The target is a winged helix-turn-helix domain-containing protein from Streptosporangiaceae.

Target sequence: MIKFDPEPERPVWIQVMEIIRGRIQDGTYPPRAKIPSLTRIAQEFEVGLNTARHVVDDLAEQGLVRPVRSMGTFVVPVEDRPSPS

Starting binder: SLLEEVEKGNISNKQLMEALEEIVKLAEKGDPSYEKTIDRYIKAIKRFVDNAPYEENDPYASKSFEALLELEKIARKGTSAGKKLKKFLDHLYQ

Predicted structure:
Amino acid sequence: MIKFDPEPERPVWIQVMEIIRGRIQDGTYPPRAKIPSLTRIAQEFEVGLNTARHVVDDLAEQGLVRPVRSMGTFVVPVEDRPSPS
Amino acid sequence: SLLEEVEKGNISNKQLMEALEEIVKLAEKGDPSYEKTIDRYIKAIKRFVDNAPYEENDPYASKSFEALLELEKIARKGTSAGKKLKKFLDHLYQ
Repeated sequence: MIKFDPEPERPVWIQVMEIIRGRIQDGTYPPRAKIPSLTRIAQEFEVGLNTARHVVDDLAEQGLVRPVRSMGTFVVPVEDRPSPS
Repeated sequence: SLLEEVEKGNISNKQLMEALEEIVKLAEKGDPSYEKTIDRYIKAIKRFVDNAPYEENDPYASKSFEALLELEKIARKGTSAGKKLKKFLDHLYQ
């Protein structure tokens, strides 16, 4: 089991975001599936709910997830993500 | 009917999925006669999402999200139904 052990020199929310992004990219959270709730993210990484929300909002800004009111936050399929090129 | 049930409130996750799928079907037809029915579904779903707590365990969640992705495609077409759907999706995606 991997326990979250943040580096002190970088913001914690960025490190949590990078971990969740990695899980999206490696298929741990597959396309069209839900990622964990804000409460579960806060619990796993021992951060506050505001930090968990910041992570999800940033992932949504990157086009990787879609938070949907009352339904959860979903992984965007690759074909529906913004194209960098 | 499903519409009458969802308009009463207390929408289940299954009914939410079915309502979203029905909006997709009606909007794909492109016939303006369905727009009033689409509006009624949208209103009922918006009331639900504004008032309902998040439920972690929803076996219909992936199908509901698939329907939302289809609505996004229809919304990009710029039709009258598409403009309604854009506003609806903006509400859901806050």

All structures and binding outcomes here were computed, not measured.

Round 1 combined Y54F, A61W and L68Y in the binder. Loop residue Y54 had hydrogen-bonded to target K34 and rested against M71 and G72. In binder helix 4, A61 had touched target K34 and F74, and L68 target V68 and M71. The changes were predicted to be very harmful to binding. No reliable pose emerged, so crowding by the two enlarged residues was only a possible cause. The starting binder remained the template, the best design so far.

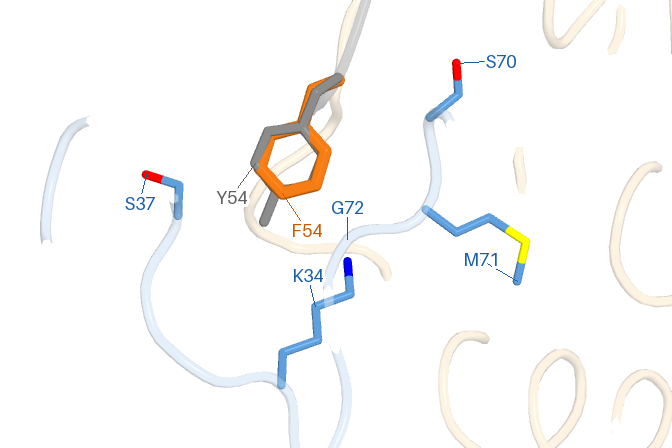
Y54F near target K34, M71 and G72, with the old side chain gray, the new one orange and target residues blue. These views use one predicted model apiece and draw its polar contacts as dashes; some don't hold up in repeat predictions, and the text doesn't count them.

Round 2 tried L20F, L68I and H91D. L20, in helix 2, had no lasting target contact, L68 lay against target V68 and M71, and H91, in helix 5, hydrogen-bonded to target R69. Predicted binding rose, and all three changes were kept. F20 reached target M71, I68 retained only M71, and D91 made a salt bridge and a backbone hydrogen bond with target R69. Better burial of the methionine or the new charge pair could have helped.

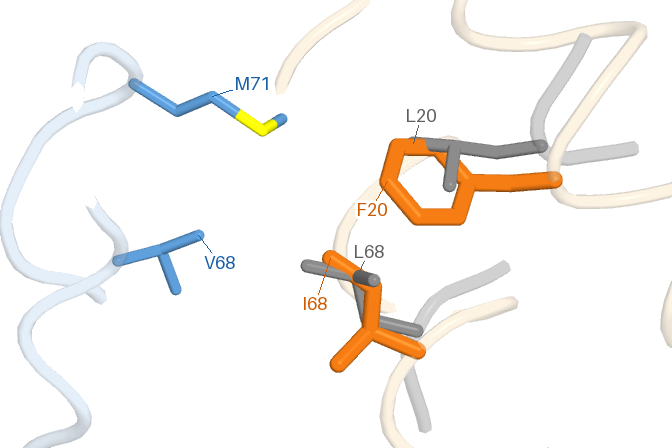
L68I and L20F beside target V68 and M71.

Round 3 paired F20M with Y54L. Both old rings had touched target M71, and Y54 also met target K34 and G72. Against the template, the pair was predicted to be worse and was dropped. M20 only grazed target M71, while L54 kept that contact alone. Thinner packing and the lost hydrogen bond to the lysine were both plausible costs.

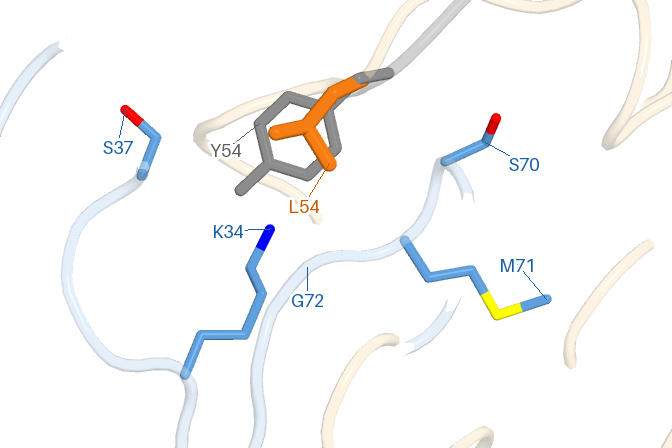
Y54L near target K34, M71 and G72.

Round 4 brought E55D, I68Y and L92E. Loop residue E55 had a backbone hydrogen bond with target K34, I68 touched target M71, and L92, in helix 5, paired backbone to backbone with target R69. The set was very damaging to predicted binding and was discarded. The complex could not be modelled with confidence. Tyrosine at binder position 68, shared with round 1, was a suspect but was never tested alone.

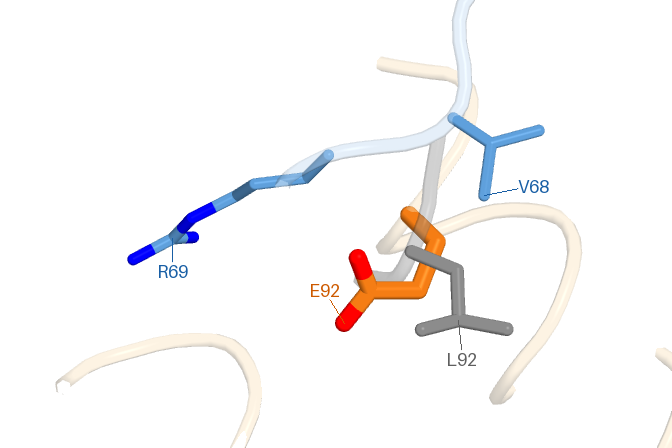
L92E beside target V68 and R69.

Round 5 made Y54E and D91Y. Y54 had contacted target K34, M71 and G72, and D91 had its salt bridge with target R69. Modelled binding went up, making this the template. E54 formed a salt bridge with target K34, packed against S37, M71 and G72, and bonded backbone to backbone with S70. Y91 lay against target R69 and kept the backbone bond. Binder E55 and E56 lost their bonds to target K34, and E56 traded its salt bridge with target R40 for hydrogen bonds to S37. The loop may have seated better, though Y91 could equally have contributed.

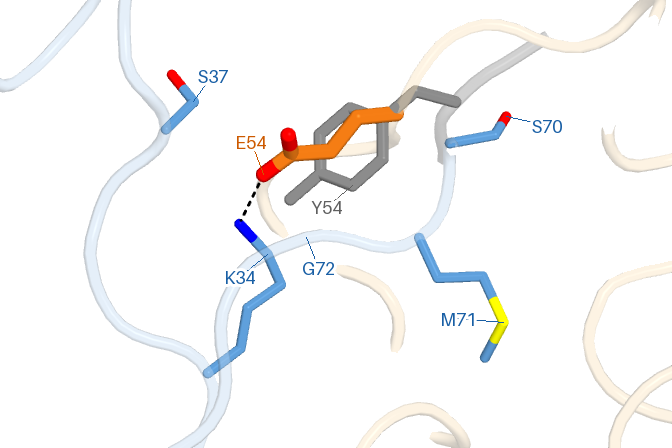
Y54E among target K34, S37, S70, M71 and G72.

Round 6 changed only F65Y, in helix 4, where the phenylalanine had rested on target R32, R66, V68 and F74. The prediction was better than for the template, so the change was carried forward. Y65 kept all of these but V68, and binder E72 lost its salt bridge with target R66. A more polar ring might suit a patch lined with arginines, but no new contact explained the gain.

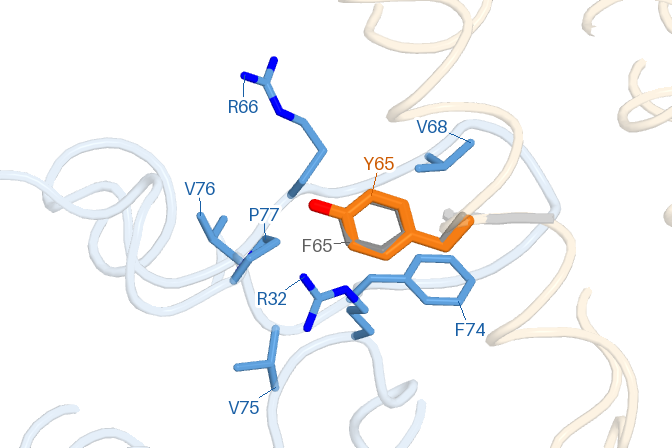
F65Y near target R32, R66, V68 and F74.

Round 7 tested A61L, replacing the alanine that sat against target K34 and F74. The change was harmful to predicted binding and was not kept. L61 additionally reached target M71, but binder A52 and E54 lost their backbone bonds to target S70, and V49 its packing there. The larger side chain probably displaced the neighbouring loop.

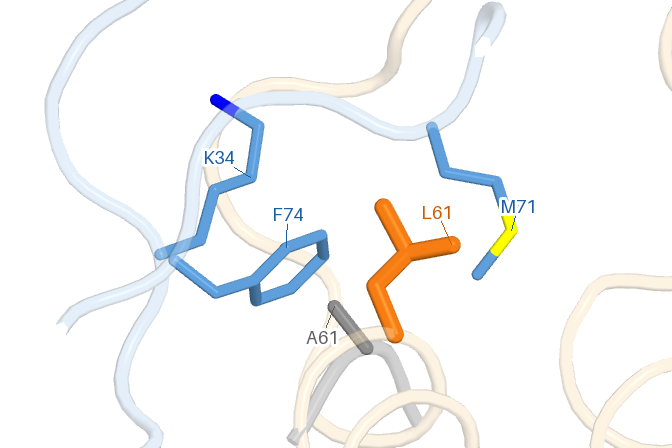
A61L beside target K34, M71 and F74.

Round 8 introduced E54W and Q94W. E54 had held target K34 and the S70 backbone, while Q94, the binder's last residue, hydrogen-bonded to target R69. Expected binding fell sharply, and the template stood. W54 packed against target S37, S70, M71 and G72 and hydrogen-bonded to the M71 backbone, while W94 simply leaned on target R69. The added packing apparently could not replace the original polar contacts.

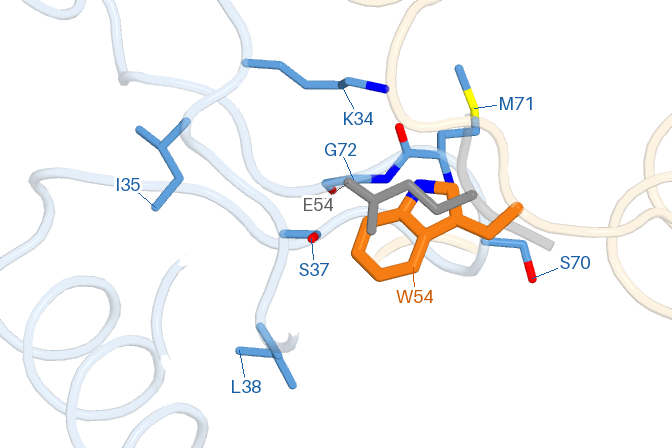
E54W among target K34, S37, S70, M71 and G72.

Round 9 combined L16A, Y65H and Y91M. L16, in helix 2, had touched target M71, Y65 target R32, R66 and F74, and Y91 target R69. The trio was modelled as worse than the template and set aside. A16 lost steady contact, M91 hardly reached target R69, and H65 gave up target R66 while gaining a hydrogen bond to the R32 backbone. Reduced packing at any of these sites could have been responsible.

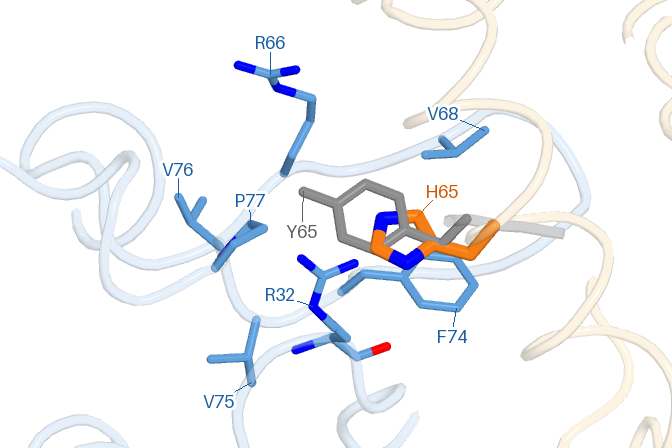
Y65H near target R32, R66 and F74.

Round 10 tried A61K, again at the alanine facing target K34 and F74. This was predicted to be highly detrimental and was rejected. K61 touched target M71 and F74 but not K34, and the same contacts with target S70 vanished as with leucine. Bulk was the likely shared problem, perhaps worsened by a positive charge near the target's lysine.

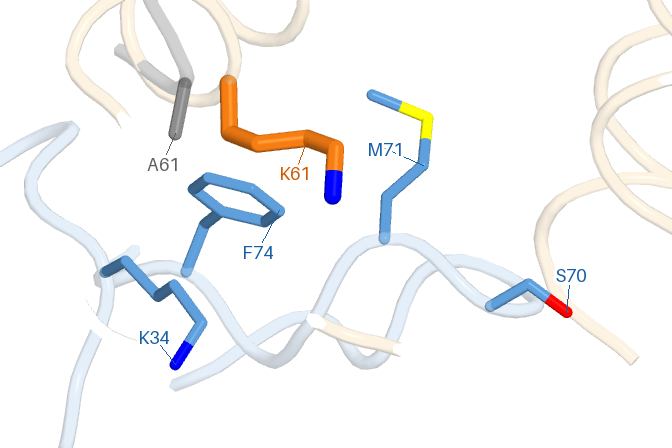
A61K near target K34, S70, M71 and F74.

Round 11 paired E54L with Q94W, replacing the residues that bonded to target K34 and S70 and to target R69, respectively. Predicted binding dropped, and neither was kept. L54 touched only target M71, W94 rested on target R69, and binder A52 lost its bond to target S70. Removing the acid may have hurt, but the shared W94 left the blame uncertain here and in round 8.

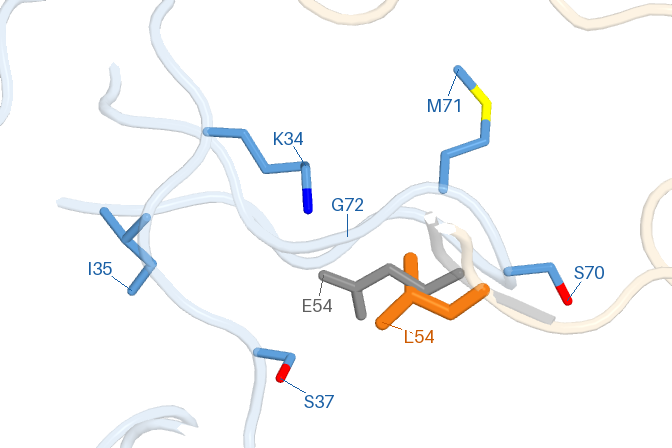
E54L near target K34, S70 and M71.

Round 12 made L92V, at the residue whose backbone paired with that of target R69. It was predicted to be equivalent to the template, which stayed. V92 preserved the pairing, plausibly because it needed no particular side chain. Binder V49 and E54 lost backbone bonds to target S70 without evident cost, so such losses alone probably did not explain the results at position 61.

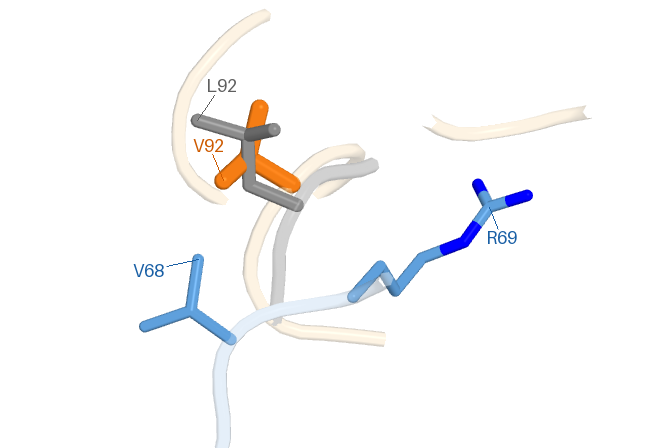
L92V beside target V68 and R69.

Round 13 tested Y93R in helix 5, where the tyrosine had covered target R66 and V68. The change was unfavorable for modelled binding and was dropped. R93 lost target V68 and put its positive charge close to target R66. Repulsion and poorer packing likely outweighed the restored salt bridge between binder E72 and target R66.

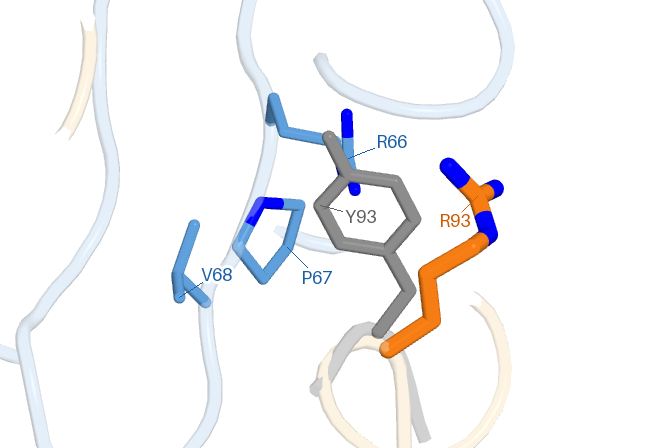
Y93R beside target R66, P67 and V68.

Round 14 tried Q94E, at the glutamine hydrogen-bonded to target R69. Computed binding stayed level, and the template was unchanged. E94 made a salt bridge with that arginine, which perhaps added little at a chain end, with binder D50 already pairing with the same charge.

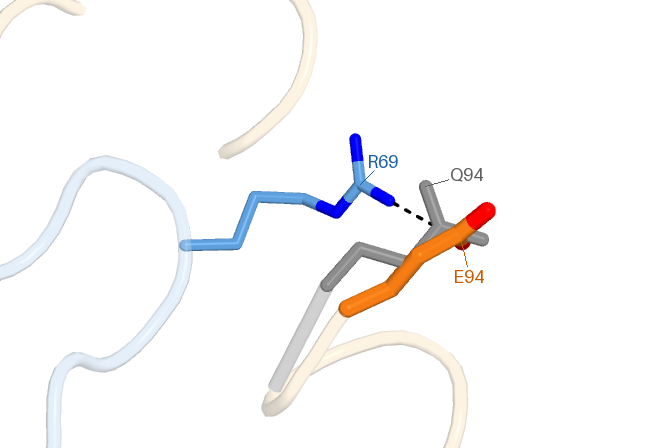
Q94E beside target R69.

Round 15 made E55D alone, at a loop residue that by then only brushed target K34. The prediction matched the template's closely, and the change was not adopted. D55 was just as peripheral, which probably explained the tolerance and made it an unlikely sole culprit in round 4.

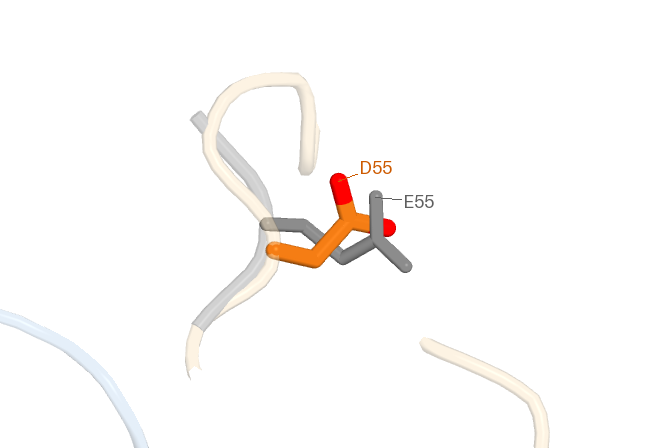
E55D, with no target residue close enough to be drawn.

Round 16 combined A52L and E66A. Loop residue A52 had a backbone hydrogen bond with target S70, and E66, in helix 4, touched target R32. The pair was inconsequential for predicted binding and was left out. L52 scarcely met target S70 and A66 lost steady contact, while binder L69 picked up target R32. Either the old contacts mattered little or the new packing compensated.

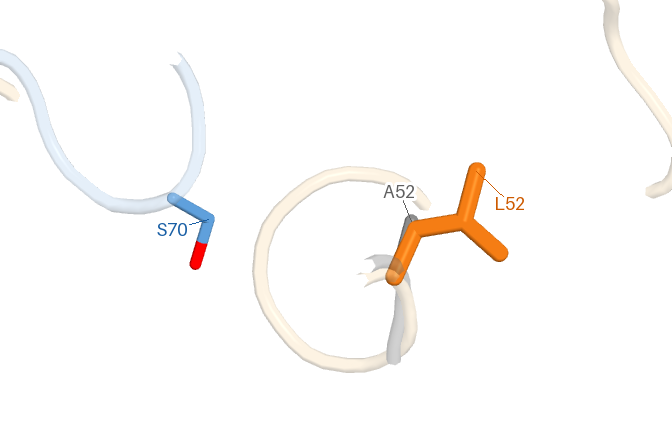
A52L beside target S70.

The best design overall came from round 6 and carried L20F, Y54E, F65Y, L68I and H91Y relative to the start. It had a confidently modelled interface and was predicted to bind far better than the starting binder.

Final binder: SLLEEVEKGNISNKQLMEAFEEIVKLAEKGDPSYEKTIDRYIKAIKRFVDNAPEEENDPYASKSYEAILELEKIARKGTSAGKKLKKFLDYLYQ

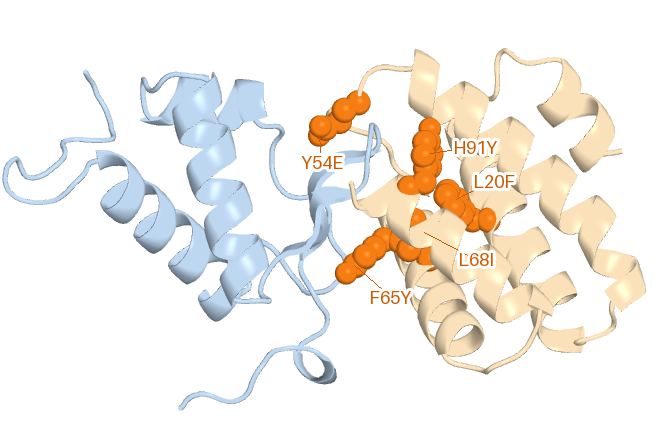
The final complex, with the target pale blue, the binder pale orange and side chains that differ from the start as orange spheres.

For this target, the predictions favored a hydrophobic cradle around its M71, supplied by binder L16, F20 and I68, and a loop with E54 facing target K34 and E56 bonding to target S37. Target R69 was held by binder D50, Y91, Q94 and the backbone of residue 92. Several of these choices arrived together, so their individual worth remained uncertain.

The clearest predicted preferences were a small alanine at binder position 61, against target K34 and F74, tyrosine over phenylalanine at 65, between target R32 and R66, and tyrosine over arginine at 93. Conservative swaps at binder positions 55, 92 and 94 were tolerated. The predictions argued against bulk at 61 and positive charge near the target's basic residues and, more tentatively, against tyrosine at 68, hydrophobic replacements at 54 and tryptophan at 94.